Biochemist: A tyrosine projects from a helix of our target, a PilT domain protein from Spirochaetia, and hydrogen-bonds to the backbone of a 68-residue minibinder.

The target sequence is: MKRILIDTNIILDYLMNRDPFFENSKKIIDLCVNNIIECYIAAHTITNLFYILRKYYSYSERKEIILELYKIFTIIPIDDKKINLVLIDKDCKDIEDGLQIECAKEYDLDYIVTRNTSDFFNSKIKAIEHNIFITLIE

The starting binder is: QARSGYTVKEVKDADGKPLYEAVLDGKTYRSPDSNVKVFASKDGKLALVIYEDAKNKKITRLDLVPIQ

Here is the predicted structure of the unmutated complex.
């Protein structure tokens, strides 16, 4: 069973119905729901979801939706060690992507699944596009 | 005005077996074996539909579907 980190954008593309990425994002999430793969997210993904979903749902609805999504994913905490590693890394161009990389590294995950692997080019944990990952599992 | 809110109801099918139902804005979402929760987006275009096992509360299905 593959153990993967789900990039925040995969979940957003699904919840916001964002073409052309919606269908592949749905397939990744369905693999998580059906326990075909073990799915992980970094803890800051939760706060990003809560902020972005304010456009679509009330405060109480967002709490309820995120509590349900919490059942699908294993949350990887973000501590001061991961934050320091990201801040001192001269190759890190995006702190949120850097934190996802450090989370995937700490748990020794198999892949980071994303729509854009270039955001993760320095990752010890291999980044893979969702469309390619789906082909490996099918 | 598509606003979130749902009712969860156990009903029976034609054979008398349990059936789970959620109703939001006049639309009905059903499952033979899972509780149904429905959240309509503020713009009224999409519904997030979450199905979960009634006993263990695990998610069994997740859908995003058009309302209109």
């Amino acid at each position: 069973m593959k153990r993967i980190l789900i990039d925040t954008n995969i979940i957003l593309d699904y919840l916001m119905n964002r073409d052309p990425f919606f269908e592949n994002s749905k397939k990744i999430i369905d693999l998580c729901v059906n326990n075909i793969i073990e799915c992980y997210i970094a803890a800051h993904t939760i706060t990003n979801l809560f902020y972005i979903l304010r456009k679509y749902y009330s405060y109480s609805e967002r709490k309820e939706i995120i509590l349900e999504l919490y059942k699908i994913f294993t949350i990887i905490p973000i501590d001061d060690k991961k934050i320091n590693l990201v801040l001192i890394d001269k190759d890190c161009k995006d702190i949120e992507d850097g934190l996802q990389i450090e989370c995937a590294k700490e748990y020794d995950l198999d892949y980071i699944v994303t729509r854009n692997t270039s955001d993760f080019f320095n990752s010890k944990i291999k980044a893979i596009e969702h469309n390619i990952f789906i082909t490996l599992i099918e | 005005q598509a606003r979130s809110g749902y009712t969860v109801k156990e009903v029976k099918d034609a054979d008398g077996k349990p059936l789970y139902e959620a109703v939001l804005d006049g639309k009905t979402y059903r499952s033979p074996d899972s509780n149904v929760k429905v959240f309509a987006s503020k713009d009224g275009k999409l519904a997030l539909v979450i199905y979960e096992d009634a006993k263990n509360k695990k998610i069994t299905r997740l859908d995003l579907v058009p309302i209109q």

Structural biologist: The structures and binding outcomes here are all predictions, with no affinity measurements behind them. That tyrosine is target Tyr14, on a largely helical surface covered by three binder strands. Each step makes swaps in the binder and is compared with the parent sequence, the best design so far.

Biochemist: Take Arg3Lys with Phe39Met. Arg3, in a loop, grazes target Glu61, while Phe39, on strand 4, rests against target Tyr57, Glu61, Glu64 and Ile65. Is the pair affinity-enhancing, affinity-reducing or affinity-neutral?

Structural biologist: Strongly affinity-reducing, by prediction. No reliable bound arrangement emerges. Flexible methionine may be a poor substitute for a flat ring, though either swap could be responsible.

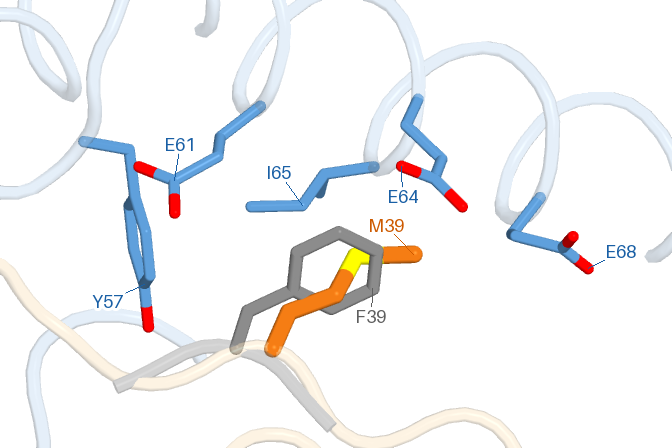
Phe39Met, with the old side chain gray, the new one orange, and target Tyr57, Glu61, Glu64, Ile65 and Glu68 blue. Only one of the repeated predictions is pictured each time, with dashes for its possible hydrogen bonds; only those that persist from model to model count as bonds in the text.

Biochemist: Binder Ile50, on strand 5, touches target Glu68. Binder Leu64, on strand 6, meets target Tyr14, Asn17 and Phe22, its backbone bonding to that tyrosine. How does Ile50Glu with Leu64Ile stack up?

Structural biologist: Far behind the parent sequence in predicted binding, with no trustworthy placement. Glu50 would probably face a like charge, and isoleucine's earlier branching may alter the fit.

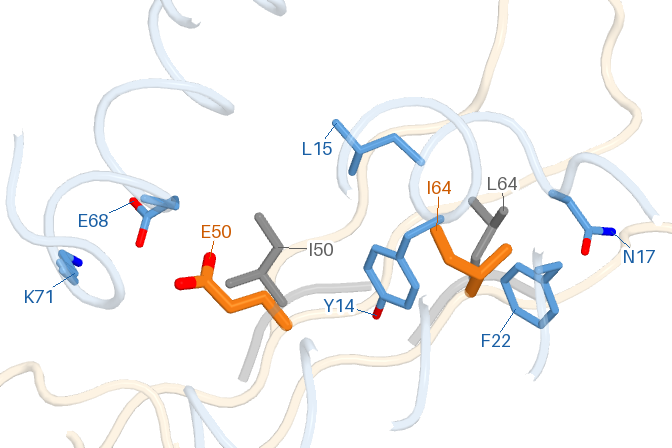
Leu64Ile and Ile50Glu, with target Tyr14, Asn17, Phe22 and Glu68.

Biochemist: Phe39Leu changes that same ring, alongside Lys42Val. The loop residue Lys42 lies against target Tyr56 and Tyr57 and hydrogen-bonds to the target backbone at Arg54 and Tyr56. Does this variant hold on more tightly?

Structural biologist: Seemingly not; its modelled grip loosens greatly, and its position is uncertain. Both replacements are smaller, and valine has no amine to donate a hydrogen bond, so both could cost contacts.

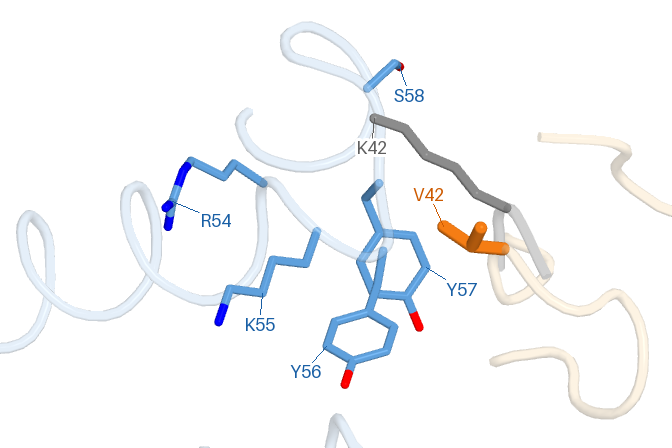
Lys42Val, with target Arg54, Tyr56 and Tyr57.

Biochemist: Does Phe39Arg alone, replacing the ring beside target Glu61, Glu64 and Ile65, sacrifice binding strength?

Structural biologist: Yes, predicted strength is sacrificed, and no convincing complex forms. The glutamates might seem to invite a positive charge, but their carbon stems, with target Tyr57 and Ile65, probably make a surface better suited to a nonpolar ring.

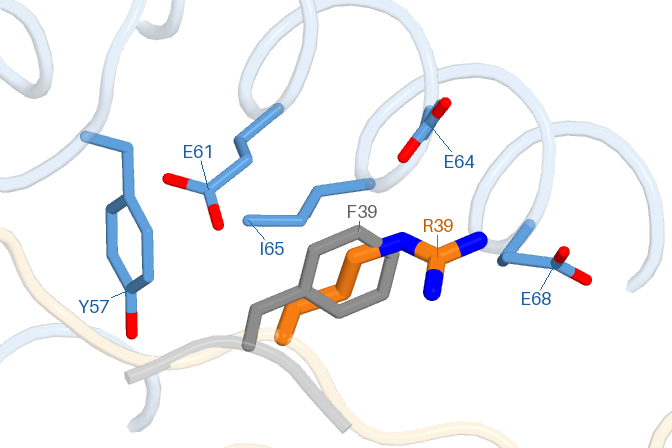
Phe39Arg, with target Tyr57, Glu61, Glu64 and Ile65.

Biochemist: Binder Glu52, on strand 5, forms a salt bridge with target Lys71, close to target Glu68. Binder Ile59, on strand 6, contacts both, plus target Val33 and Ile72. How would you categorise Glu52Gln with Ile59Asp?

Structural biologist: As affinity-reducing in the prediction, with no dependable contacts to inspect. Glutamine gives up the bridging charge, while aspartate would bring a charge to a partly oily patch. Either might hurt.

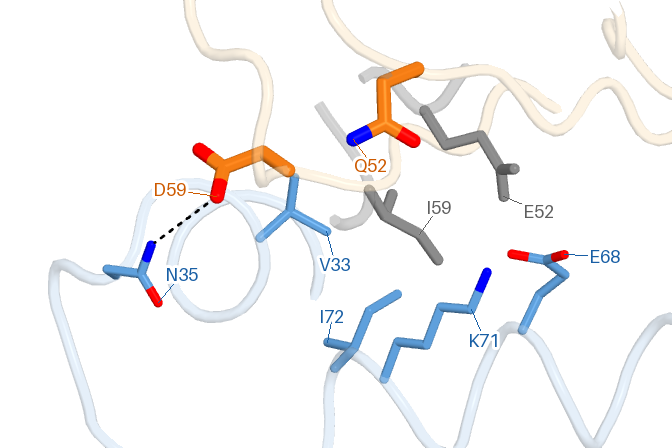
Ile59Asp and Glu52Gln, with target Val33, Glu68, Lys71 and Ile72.

Biochemist: Binder Lys37, on strand 4, leans on target Glu68 and pairs with its charge. Where does Lys37Tyr stand when combined with Ile59Lys, at that same oily patch?

Structural biologist: Far behind on computed binding, without a settled position. Losing the salt bridge and partly burying a lysine are both plausible costs.

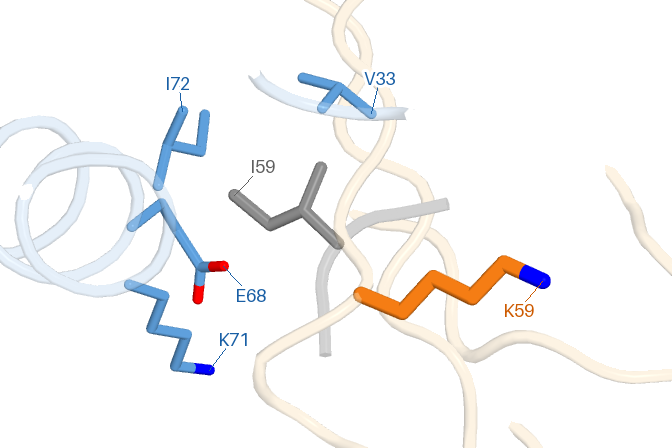
Ile59Lys, with target Val33, Glu68, Lys71 and Ile72.

Biochemist: Glu52Asp with Ile59Val shortens two side chains that meet target Lys71. Is the hold tighter?

Structural biologist: Seemingly yes, in the model, and this becomes the parent sequence. Asp52 keeps the salt bridge and now rests on target Glu68, while Val59 retains target Glu68, Lys71 and Ile72. Backbone hydrogen bonds from binder Ser4 and Lys57 disappear. Shorter side chains of unchanged chemistry may let the strands settle better, though neither swap can claim the credit.

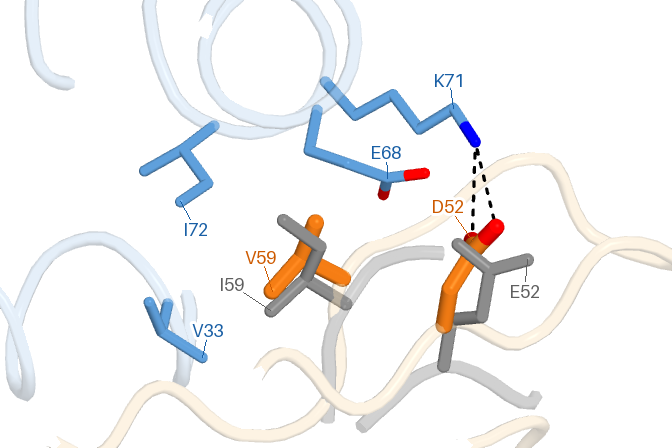
Ile59Val and Glu52Asp, with target Val33, Glu68, Lys71 and Ile72.

Biochemist: Does Phe39Glu, replacing the ring that lies against target Tyr57 and the adjoining helix, give up strength?

Structural biologist: Yes, a great deal of predicted strength. Glu39 still touches target Glu61, Glu64 and Ile65, but loses Tyr57 and brings its negative charge near Glu61. Repulsion and lost aromatic packing are the likely causes.

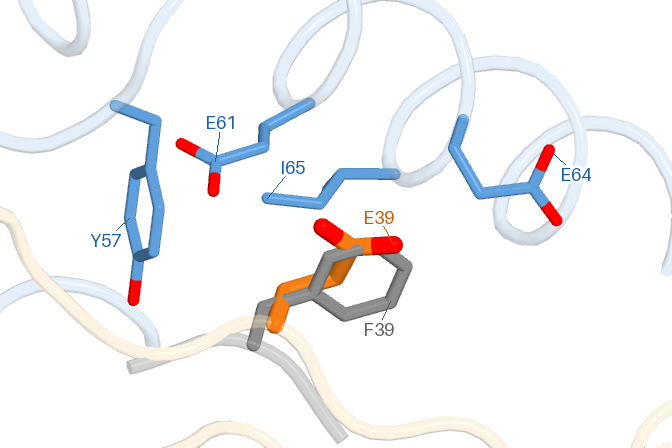
Phe39Glu, with target Tyr57, Glu61, Glu64 and Ile65.

Biochemist: Binder Ala40, on strand 4, skims target Tyr56 and Tyr57, and binder Leu46, on strand 5, now only brushes target Asn17. Which category fits Ala40Val with Leu46Phe?

Structural biologist: Affinity-enhancing, as computed, so both are carried forward. Val40 stays peripheral, while Phe46 settles against target Tyr56. Binder Arg3 also picks up target Asn17, Asp19 and Phe22. The meeting of two aromatic rings is an appealing explanation, but the swaps come together.

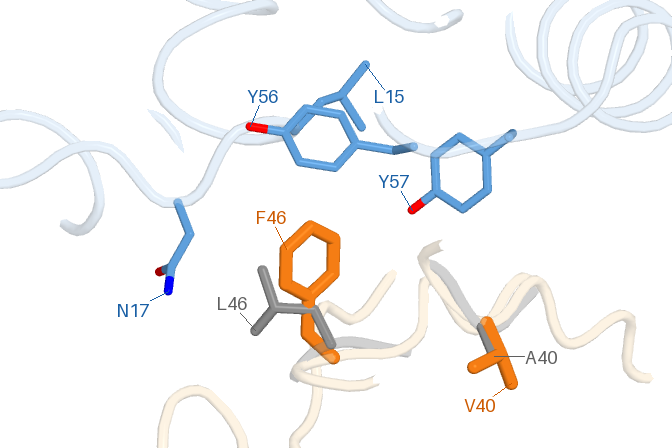
Leu46Phe and Ala40Val, with target Leu15, Asn17, Tyr56 and Tyr57.

Biochemist: Arg3Leu with Phe46Met replaces that ring on target Tyr56 and the arginine bridging to target Asp19. How does it compare?

Structural biologist: Roughly level in predicted binding, so the parent sequence stays. Leu3 keeps only target Phe22, and Met46 leaves target Tyr56 to graze Asn17. That suggests neither the arginine's polar contacts nor the ring is essential.

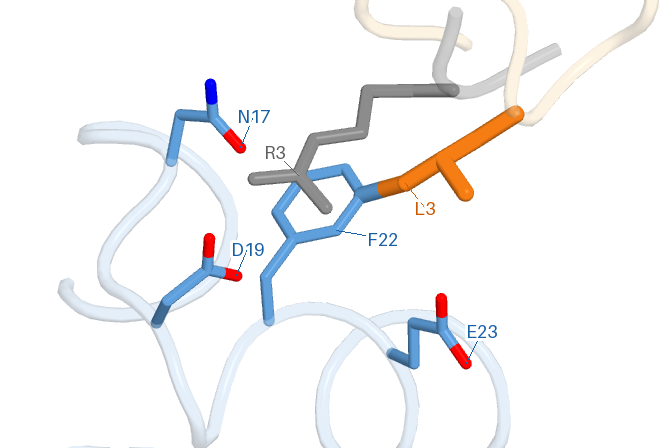
Arg3Leu, with target Asn17, Asp19 and Phe22.

Biochemist: Binder Lys42 lies along target Tyr56 and Tyr57, and binder Val59 sits in the patch around target Ile72. Does Lys42Gly with Val59Leu grip harder?

Structural biologist: Seemingly not; its predicted grip loosens. Leu59 keeps the same partners. Gly42 retains the backbone bond to target Tyr56 but loses the bond to Arg54 and the packing on both tyrosines. That points toward the missing lysine, without isolating it.

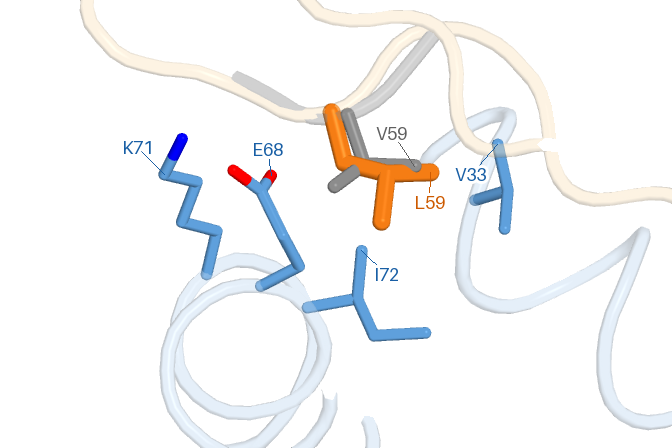
Val59Leu, with target Val33, Glu68, Lys71 and Ile72.

Biochemist: Binder Arg61, on strand 6, hardly reaches target Val33. Does Arg61Gln cost any strength?

Structural biologist: Yes, computed strength falls. Gln61 is just as marginal, and elsewhere binder Arg3 lets go of its partners. The local contacts don't explain this result.

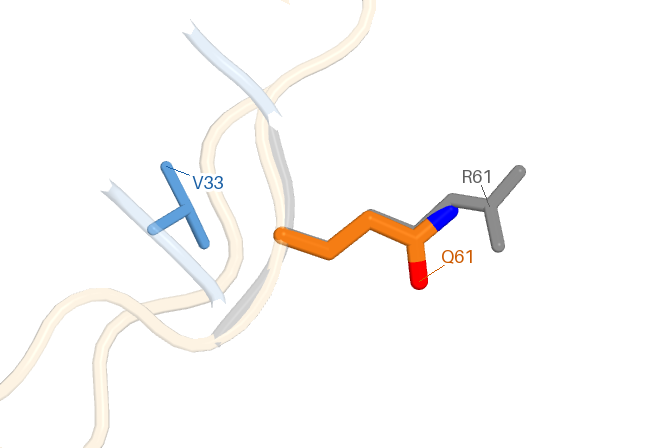
Arg61Gln, with target Val33.

Biochemist: Binder Asp52 pairs with target Lys71, beside target Glu68. How do you classify Asp52Pro?

Structural biologist: It is expected to be affinity-reducing. Pro52 merely brushes target Glu68, and binder Arg3 again disengages. The lost salt bridge may matter, and proline, lacking a backbone amide hydrogen, often disturbs a strand.

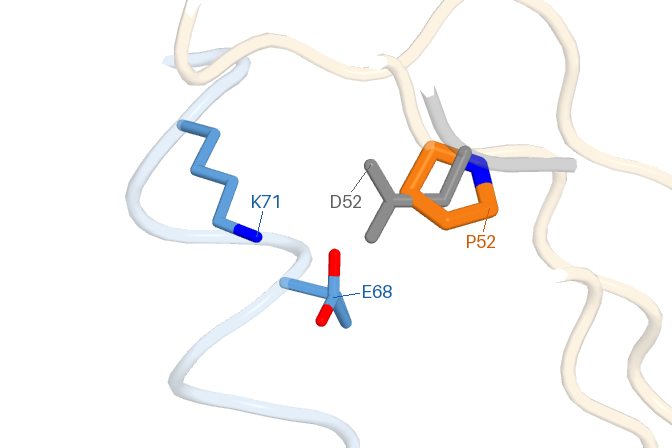
Asp52Pro, with target Glu68 and Lys71.

Biochemist: Binder Val36, on strand 4, has no lasting target contact. Binder Leu62, on strand 6, touches target Tyr14 and bonds to it through the backbone. How does Val36Ile with Leu62Met stack up?

Structural biologist: Ahead on predicted binding, making it the parent sequence. Met62 keeps both interactions and extends to target Leu69 and Ile72, while Ile36 stays off the interface. Methionine's unbranched chain plausibly reaches more hydrophobic surface, though Ile36 could help indirectly. Binder Arg3 disengages here too, so that loss alone is a poor explanation for the previous two steps.

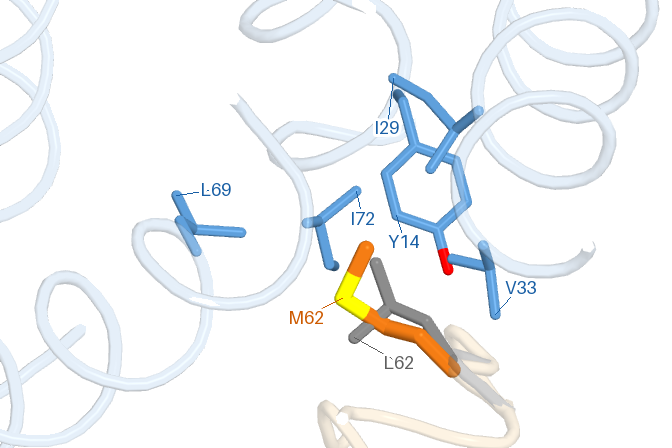
Leu62Met, with target Tyr14, Leu69 and Ile72.

Biochemist: Binder Asn35, also on strand 4, makes no persistent contact with the target. Does Asn35Glu hold on more tightly?

Structural biologist: Seemingly yes, by prediction, and it joins the parent sequence. Glu35 finds no steady partner either, and binder Lys37 comes near the like charge of target Lys71. Nothing in those contacts accounts for the gain.

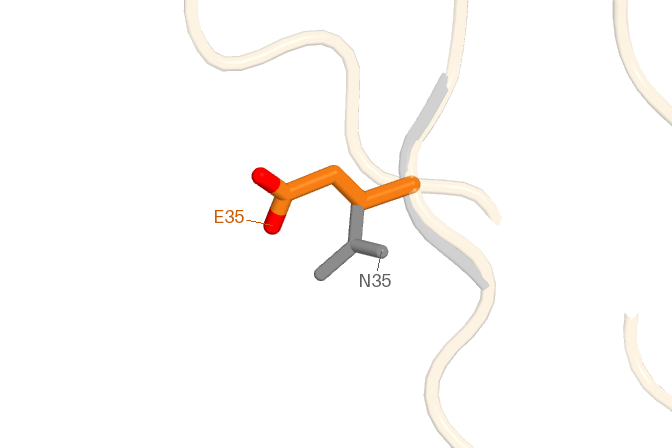
Asn35Glu, with no target residue near enough to be drawn.

Biochemist: Binder Asp52 rests on target Glu68 and bridges to target Lys71, which binder Lys57 just grazes. Does Asp52Glu with Lys57Pro sacrifice strength?

Structural biologist: Yes, modelled strength drops sharply. Neither new residue keeps a steady contact, and binder Val59 loses target Glu68 and Lys71. Since Glu52 makes the salt bridge in the starting design, I suspect proline distorts strand 6, although the longer acid may contribute.

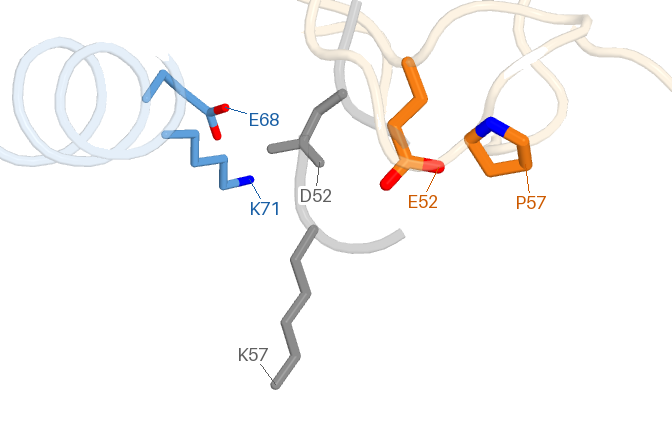
Asp52Glu and Lys57Pro, with target Glu68 and Lys71.

Biochemist: Binder Val40 skims target Tyr56 and Tyr57, and binder Ile50 lies on target Glu68. How would you categorise Val40Tyr with Ile50Trp?

Structural biologist: Affinity-reducing, according to the prediction. Tyr40 remains marginal, while Trp50 hydrogen-bonds to target Tyr14 and spreads across Leu15, Ile65, Glu68 and Leu69. However, target Tyr14 loses its packing with binder Met62 and its bond to the backbone of binder Leu64. The bulky ring may win its contacts by displacing its neighbours.

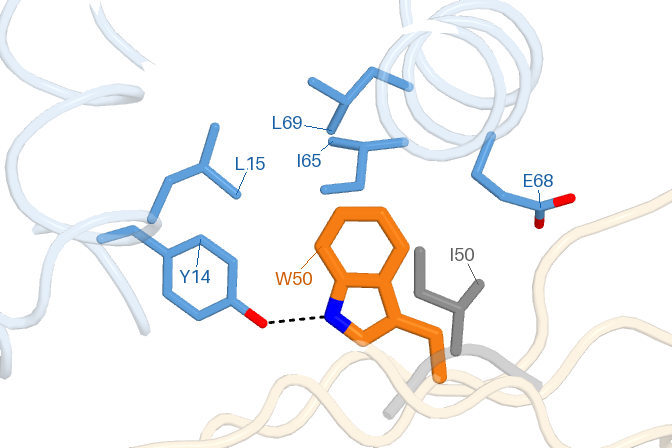
Ile50Trp, with target Tyr14, Leu15, Ile65, Glu68 and Leu69.

Biochemist: Binder Lys37 still pairs with target Glu68, and binder Phe39 still lies against target Tyr57 and Ile65. Where does Lys37Arg with Phe39Ile stand?

Structural biologist: Far behind the parent sequence on computed binding. Yet Arg37 bridges to both target Glu64 and Glu68, and Ile39 keeps the ring's partners, so the contacts offer little explanation. A need for the ring's flat shape would fit every swap at 39, though arginine may share the blame.

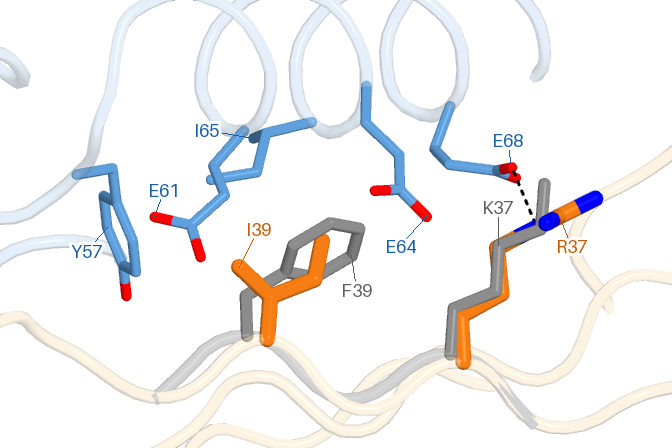
Phe39Ile and Lys37Arg, with target Tyr57, Glu64, Ile65 and Glu68.

Biochemist: Which design comes out best overall?

Structural biologist: The one carrying Asn35Glu, Val36Ile, Ala40Val, Leu46Phe, Glu52Asp, Ile59Val and Leu62Met. It is predicted to bind far better than the start, with a confidently modelled interface.

Its sequence is: QARSGYTVKEVKDADGKPLYEAVLDGKTYRSPDSEIKVFVSKDGKFALVIYDDAKNKKVTRMDLVPIQ

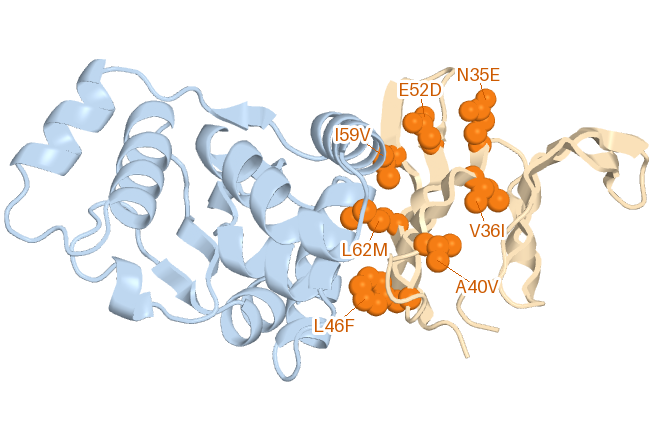
The whole final complex, with the target pale blue, the binder pale orange, and side chains that differ from the start as orange spheres.

Biochemist: So what does this target want from a binder?

Structural biologist: The predictions favor phenylalanine at binder position 39, against target Tyr57 and Ile65, and moderately sized nonpolar side chains across the neighbouring strands: Leu48, Ile50, Val59 and a methionine at 62 that reaches target Leu69 and Ile72. Target Tyr14 is best left bonded to the binder backbone at 62 and 64.

Around that core, they favor binder Lys42 along the target's Tyr56 loop, and complementary charges: binder Lys37 for target Glu68, and binder Asp52 for target Lys71. Binder Asp63 pairs with target Lys26 but, like Leu48, is never varied. The binder's Arg3 and Phe46 look negotiable, while its Glu35 and Arg61 are preferred for unclear reasons.

They disfavor either charge at binder position 39 and proline at 52. On the weaker evidence of paired swaps, they also discourage charges at 50 and 59, small residues at 42, proline at 57, and a tryptophan at 50 that adds contacts at its neighbours' apparent expense.